# Substitutions in a minibinder against an Aquificaceae redoxin domain-containing protein

The binder covered a largely hydrophobic loop on its target, a redoxin domain-containing protein from Aquificaceae, together with a neighbouring strand and nearby arginines. Every statement about binding rested on a prediction, with structures and outcomes alike computed rather than measured.

Target sequence: MIKALLFFIFLILLSCKEETIYDLTFFDLSGRAVKIGSQGNKLLLYVWSGTCIGHTEDLKVLNSNYEKLTKDYLVVSVAVFMTSEGIKEFLQKVKIEPRFPILADPKGNLTEIEKLIFLPATLVFTPEGKLLNNYPRFPLQRLMSGLHHHY

Starting binder: MKSEEELFQRFVERVSKFYGVDEKKVSKAALKLKEKGKFKMLNTGLIILDEEDWDLLEEYIEEE

Backbone model:
Amino acid sequence: MIKALLFFIFLILLSCKEETIYDLTFFDLSGRAVKIGSQGNKLLLYVWSGTCIGHTEDLKVLNSNYEKLTKDYLVVSVAVFMTSEGIKEFLQKVKIEPRFPILADPKGNLTEIEKLIFLPATLVFTPEGKLLNNYPRFPLQRLMSGLHHHY
Amino acid sequence: MKSEEELFQRFVERVSKFYGVDEKKVSKAALKLKEKGKFKMLNTGLIILDEEDWDLLEEYIEEE
Repeated sequence: MIKALLFFIFLILLSCKEETIYDLTFFDLSGRAVKIGSQGNKLLLYVWSGTCIGHTEDLKVLNSNYEKLTKDYLVVSVAVFMTSEGIKEFLQKVKIEPRFPILADPKGNLTEIEKLIFLPATLVFTPEGKLLNNYPRFPLQRLMSGLHHHY
Repeated sequence: MKSEEELFQRFVERVSKFYGVDEKKVSKAALKLKEKGKFKMLNTGLIILDEEDWDLLEEYIEEE
């Protein structure tokens, strides 16, 4: 009796799996449904929305530093509350040709993560999808820390 | 569930921790920005500032 109860409790615990960033569905710029694929690196996720009207400095900084960042990160950008078409129109207006993936999250499913307090934000995840950092804007210096040695 | 005051305080705390600045300075600066109608707060507690408003927030923090 006790062993069967403990086994049942164990099965219930195994069936409770929390969603990670890798379980969320986004859309690429062609409108195709995609998920972020874990690649064994930390995930650097820049989260923004076109409702953040102003200059586009964070996107330009990311674009200029993409190759350096991909040495240590899987780099992805997500635009919440935007369609794939809305993102393309925005990029055309501001004349940015992104060197990094930009995914659409039209319903803002990503904002269900309680760690989002503000936009724009930079999120850093472990390769397993555990949130490590939640920064305002795109803090390049912090993301690049420890990469340079005098050797 | 979350009051507007609680959500504002969470914003102040996170920004203070990130910039290494006293919470009173951040709160004072954020209130100036809020009075100008620059805070868009969603029911989920998400605060949206455009890049110019972030720059202005940082400027106000330095003035305090």

Residues belong to the 64-residue binder unless marked as the target's. Initially, Phe11, Arg14 and Phe18 in helix 1 lay against the target. In a binder loop, Ile47 and Leu49 formed backbone hydrogen bonds along target Ile117 to Leu119. From helix 3, Trp54 packed on target Phe118, Pro120, Pro136 and Arg137, while Asp55 and Glu58 formed salt bridges with that arginine.

## Design 1: Arg14 to His

Arg14 to His was predicted to improve binding and was carried forward. Arginine had touched target Ile117 and Phe118, whereas histidine touched only the isoleucine. A compact, mostly neutral ring may have suited this hydrophobic patch better, although the contacts alone did not explain the gain.

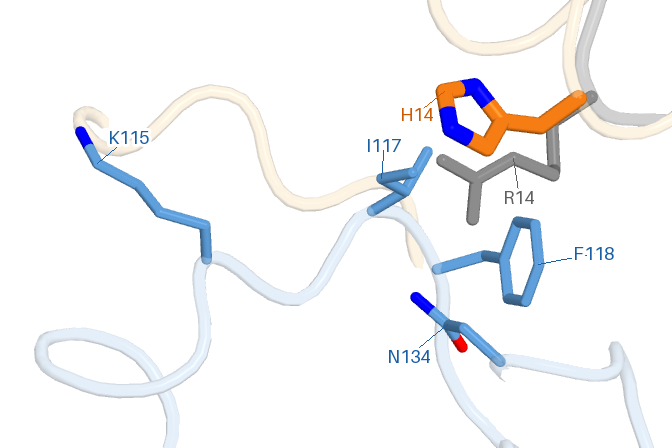
Arg14 to His (old side chain gray, new orange), with target Lys115, Ile117, Phe118 and Asn134 in blue. Each close-up shows one of several predicted models, with close polar atoms joined by dashes; the text goes by what most predictions agree on, which may be fewer bonds.

## Design 2: Phe18 to Tyr, Leu46 to Met, Ile48 to Leu, Glu58 to Ile

This combination was predicted to bind far worse than the best design so far. No reliable complex emerged. Phe18 had packed on target Tyr135, Pro136, Pro139 and Arg142, both loop residues had touched target Leu119, and isoleucine could not reproduce the Glu58 salt bridge. Any of these changes could have mattered.

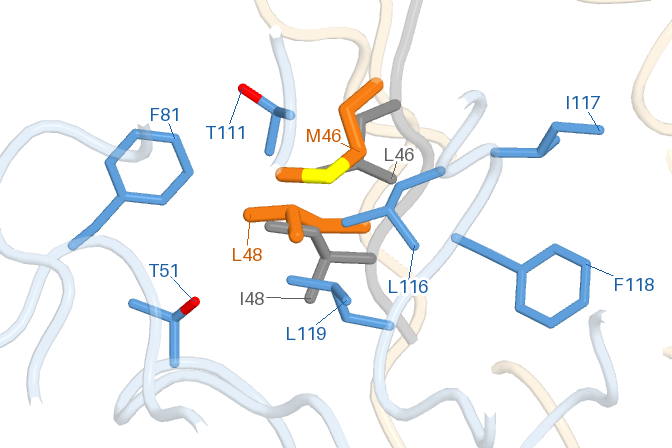
Leu46 to Met and Ile48 to Leu, near target Phe81, Phe118 and Leu119.

## Design 3: Met1 to His, Thr44 to His

The two histidines were predicted to be tolerated, with no clear benefit, and were not kept. Position 1 still made no stable contact, but loop residue His44 reached target Phe81, which threonine had not. Leu7 and Arg10 gained packing on target Ile117, while target Phe118 gained His14 and lost Leu46.

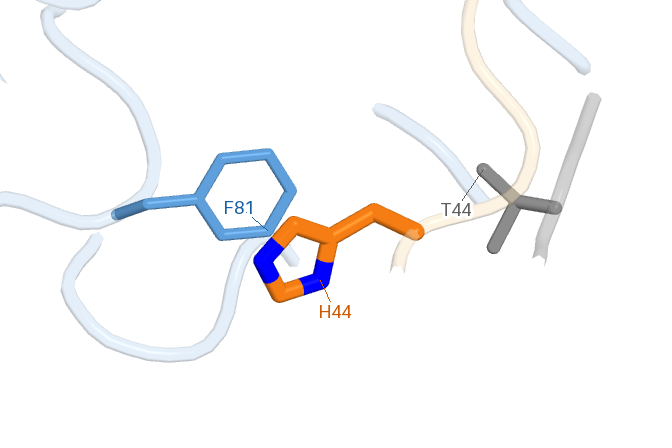
Thr44 to His beside target Phe81, with the old binder laid onto the new pose.

## Design 4: Phe18 to Ser, Leu49 to Val

Together, these substitutions were expected to hurt greatly, and the binder could not be placed with confidence. Serine removed the ring that had rested against target Tyr135 and the nearby prolines. Valine introduced branching beside the backbone that had bonded to target Leu119. Their effects could not be separated.

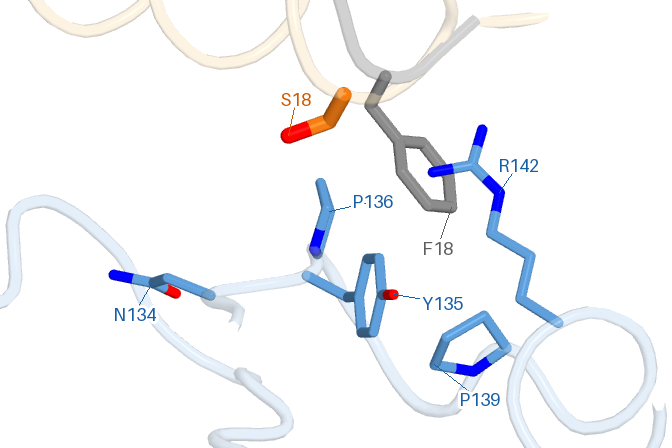
Phe18 to Ser, with target Tyr135, Pro136, Pro139 and Arg142.

## Design 5: Leu49 to Met, Glu58 to Asn

Much weaker binding was predicted for this pair, which yielded no dependable structure. Neutral asparagine could not form the salt bridge that Glu58 had made with target Arg137. However, methionine might equally have disturbed the loop where it bonded to target Leu119.

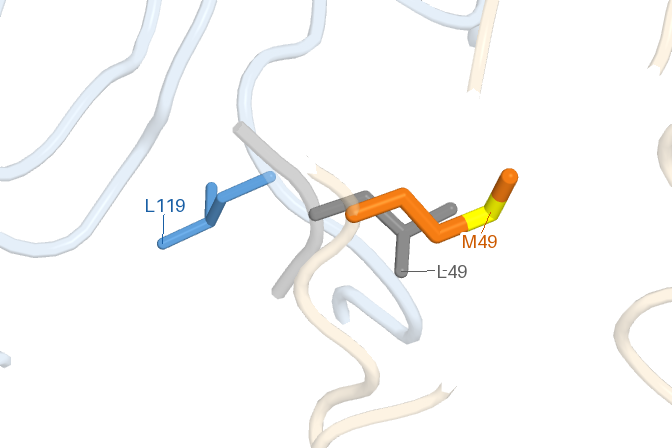
Leu49 to Met beside target Leu119.

## Design 6: Phe11 to Asp

Phe11 to Asp was predicted to be severely damaging and left the binding mode uncertain. The phenyl ring had packed on target Ile117 and Phe118. A short carboxylate probably lost that packing and was costly to bury against nonpolar side chains.

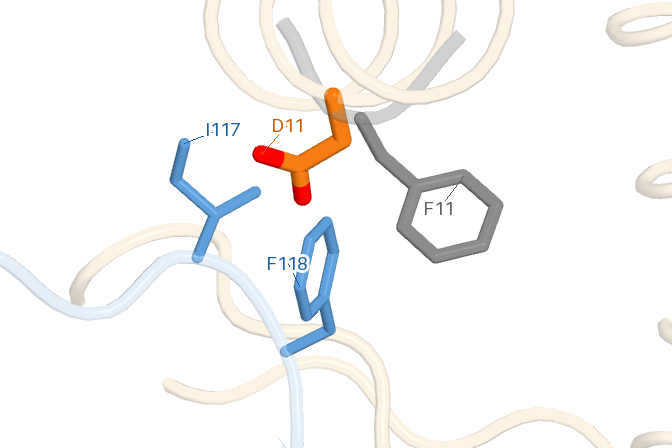
Phe11 to Asp, laid onto the earlier pose, with target Ile117 and Phe118.

## Design 7: Leu49 to Met

Alone, Leu49 to Met was predicted to bind far worse, so it could have accounted for design 5. No credible pose was found. Leucine's only contact, a backbone hydrogen bond with target Leu119, did not explain this sensitivity. Its side chain may have held the binder loop in shape.

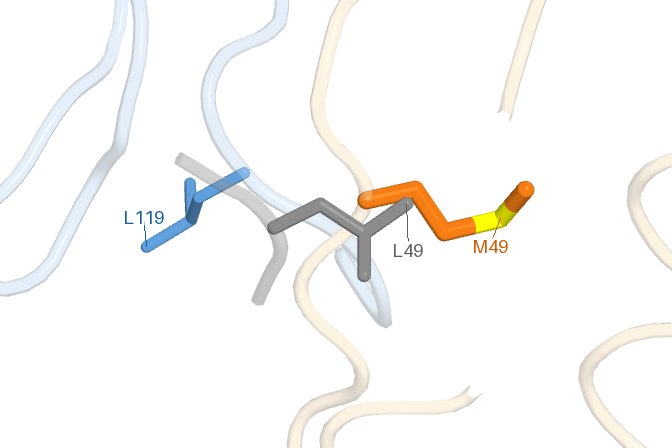
Leu49 to Met, with target Leu119.

## Design 8: Phe11 to Trp, Leu46 to Tyr, Asp50 to Leu, Glu51 to Leu

These four substitutions were expected to hurt badly and gave no trustworthy complex. The larger rings may have crowded target Ile117 and Phe118, where Phe11 and Leu46 had packed. Asp50 had touched target Ile53, and leucine could not replace the hydrogen bonds from Glu51, in helix 3, to the backbone of target Thr56 and Glu57.

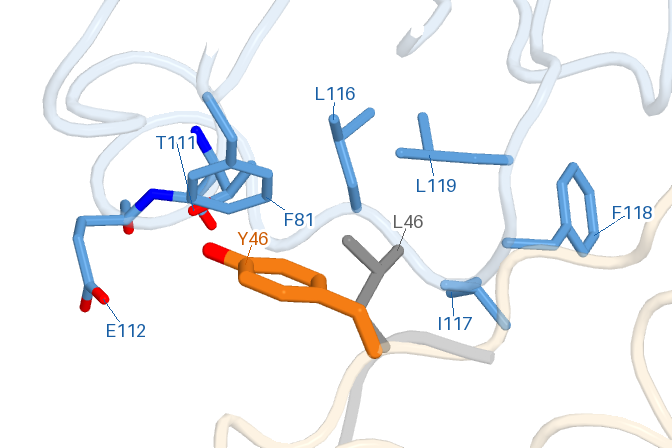
Leu46 to Tyr, laid onto the earlier pose, near target Phe81, Ile117 and Phe118.

## Design 9: Phe18 to Asn, Leu49 to Trp

Predicted binding fell sharply with this pair, and the interface was unresolved. Asparagine offered little nonpolar surface to target Tyr135 and Pro136, while tryptophan added bulk at a position already sensitive to methionine. Either might have sufficed.

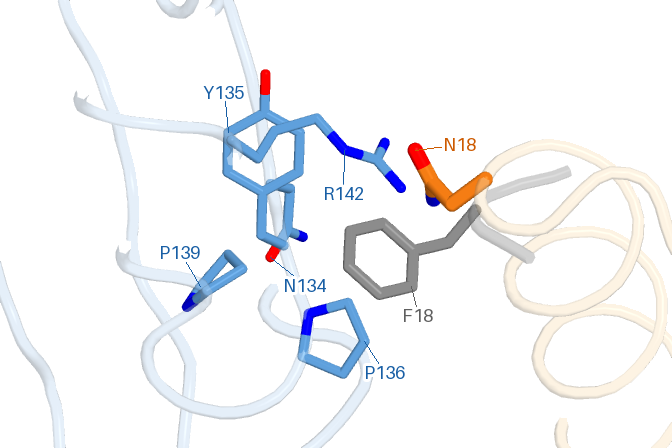
Phe18 to Asn, laid onto the earlier pose, with target Tyr135, Pro136, Pro139 and Arg142.

## Design 10: Lys2 to Leu, Thr44 to His, Leu46 to Ile, Ile48 to Asp

This set was expected to help, and it replaced design 1 as the best design so far. Leu2 only grazed target Ile117, and His44 again met target Phe81. Ile46 kept leucine's packing on target Ile117, Phe118 and Leu119, but exchanged target Leu116 for Phe81 and Thr111. Asp48 retained target Leu119 and lost target Cys52.

Elsewhere, Leu7 replaced His14 against target Ile117, while His14 gained packing on target Phe118 and a hydrogen bond to the backbone of target Asn134. No single substitution could be credited.

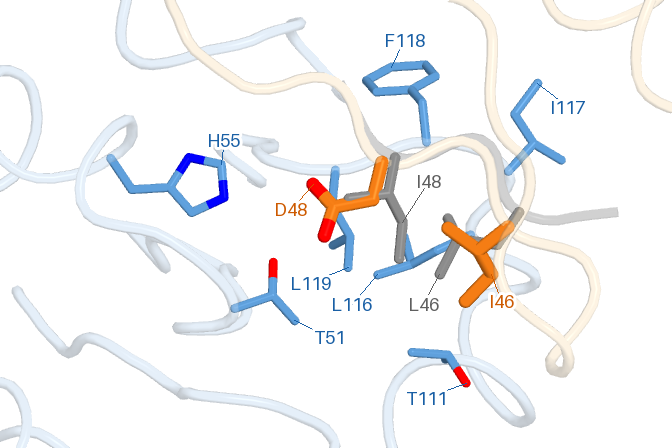
Leu46 to Ile and Ile48 to Asp, near target His55, Thr111 and Leu119.

## Design 11: Ser16 to Ala, Leu42 to Asn

The design carrying both was predicted to bind better and became the best design so far. Neither new residue made stable target contact, and Leu42 had only brushed target Leu119. Alanine may have stabilized helix 1, and asparagine may have suited an exposed loop. Among other shifts, Arg10 gained packing on target Ile117, and Glu51 no longer lay close to the like-charged target Asp58. Any benefit was probably indirect.

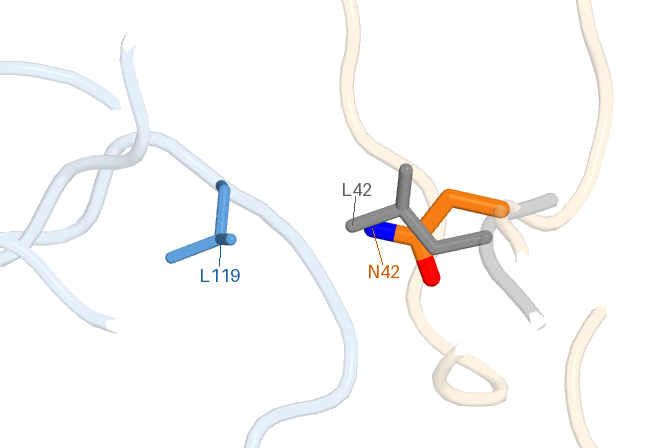
Leu42 to Asn near target Leu119.

## Design 12: Asp48 to Gln, Asp50 to His

Replacing both loop aspartates was predicted to make little difference, so design 11 was retained. Gln48 kept packing on target Leu119 but lacked the hydrogen bond that Asp48 had made to target His55. Position 50 left target Gly54, and both new residues touched target Cys52. The Glu51 backbone switched its hydrogen bond from target Gly54 to target Arg137. Gains and losses may have balanced.

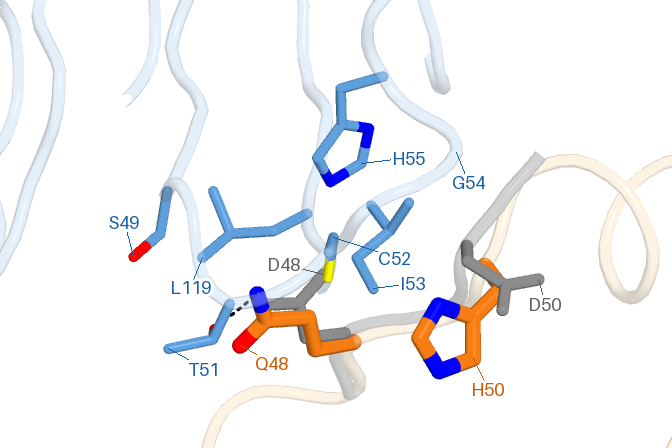
Asp48 to Gln and Asp50 to His, with target Cys52, Gly54, His55 and Leu119.

## Design 13: His44 to Leu, Ile46 to Phe

This pair was predicted to be highly damaging, with no convincing bound arrangement. Both original residues had packed on target Phe81, and Ile46 also on target Leu116, Phe118 and Leu119. As with tyrosine in design 8, a ring may have been too large at position 46, although neither was tested alone.

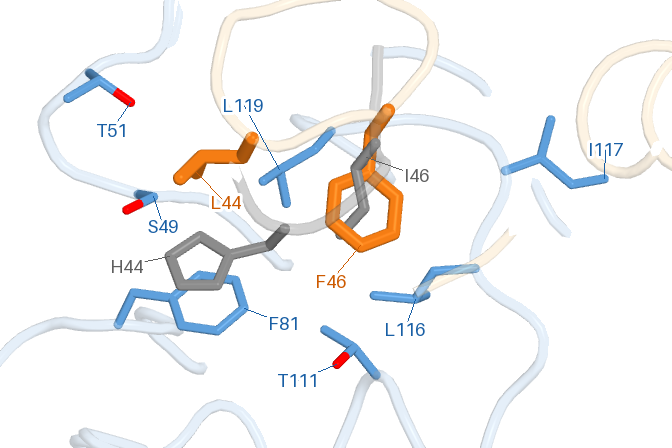
Ile46 to Phe and His44 to Leu, near target Phe81, Leu116 and Leu119.

## Design 14: Leu7 to Phe, Ile46 to Val

With these substitutions, the binder was predicted to bind worse. Phe7 in helix 1 kept target Ile117 and added target Lys115, while Val46 touched the same residues as isoleucine. The contacts therefore did not explain the decline, though the smaller valine may have filled its site less well.

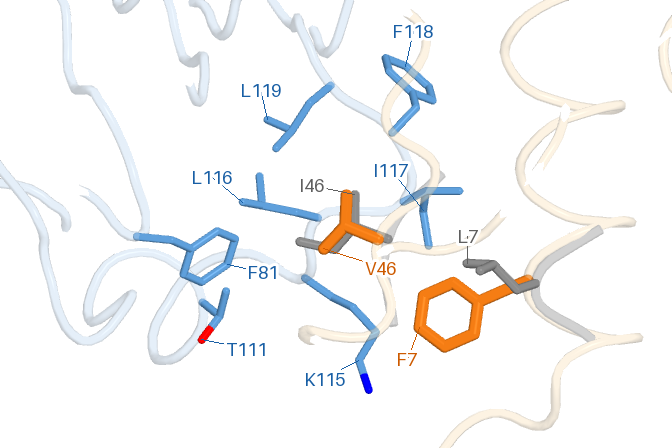
Ile46 to Val and Leu7 to Phe, with target Phe81, Lys115, Ile117 and Leu119.

## Design 15: Arg10 to Leu, Phe18 to Leu, Ile47 to Leu, Glu51 to Lys

A large loss of binding was predicted for this combination. Leu47 preserved the backbone pairing, but Leu10 scarcely reached target Ile117, and Leu18 retained only target Tyr135. Lys51 lost glutamate's hydrogen bonds to target Gly54, Thr56 and Glu57 and placed a positive charge near target Arg137. Reduced packing and charge reversal were both plausible causes.

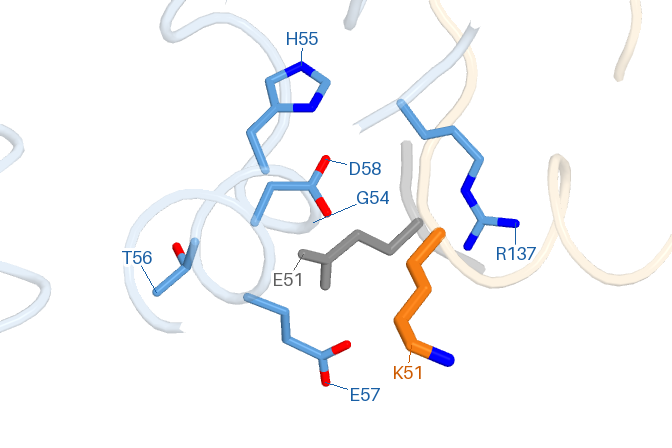
Glu51 to Lys, with target Gly54, Thr56, Glu57 and Arg137.

## Design 16: Asp48 to Tyr

Asp48 to Tyr was expected to hurt greatly. Tyrosine packed on target Cys52 and Leu119 but lost the hydrogen bond to target His55, and Glu51 lost its bond to target Thr56. Because design 12 had tolerated losing the bond to target His55, the ring's bulk was the likelier cause.

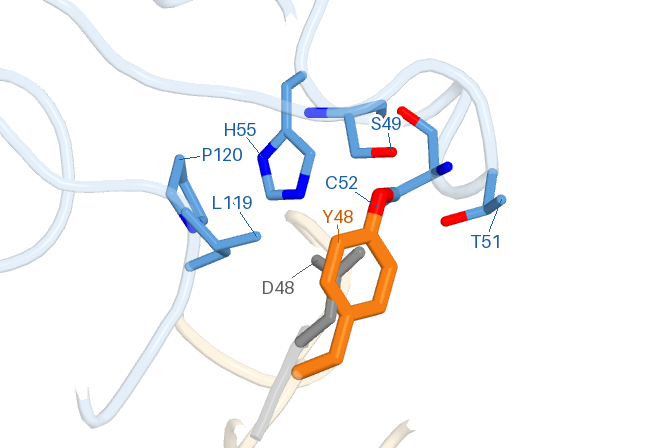
Asp48 to Tyr, with target Cys52, His55 and Leu119.

## The overall best design

Design 11 was the overall best, with a confidently modelled interface and far better predicted binding than the start. It carried Lys2 to Leu, Arg14 to His, Ser16 to Ala, Leu42 to Asn, Thr44 to His, Leu46 to Ile and Ile48 to Asp.

Final binder: MLSEEELFQRFVEHVAKFYGVDEKKVSKAALKLKEKGKFKMNNHGIIDLDEEDWDLLEEYIEEE

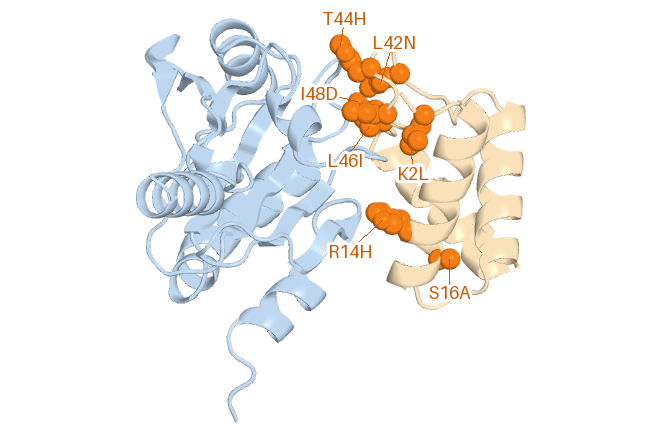
The final complex, with the target pale blue, the binder pale orange and side chains that differ from the start as orange spheres.

## What the predictions favored

In helix 1, the predictions favored phenylalanine at position 11 against target Phe118, histidine over arginine at 14, and phenylalanine at 18 against target Tyr135 and the nearby prolines. In the loop, they favored backbone pairing from positions 47 and 49, with leucine at 49. Position 46 appeared to suit isoleucine or leucine, and 48 a non-aromatic residue such as aspartate. In helix 3, the best designs kept Glu51 for hydrogen bonds to the target backbone, Trp54 for packing, and Asp55 and Glu58 opposite target Arg137, although Trp54 and Asp55 were never varied.

The clearest substitutions to avoid were aspartate at 11, methionine at 49 and tyrosine at 48, each predicted to be very damaging alone. Aromatic rings at 46 and replacements of Phe18, Glu51 or Glu58 were also disfavored, but were tested only alongside other changes.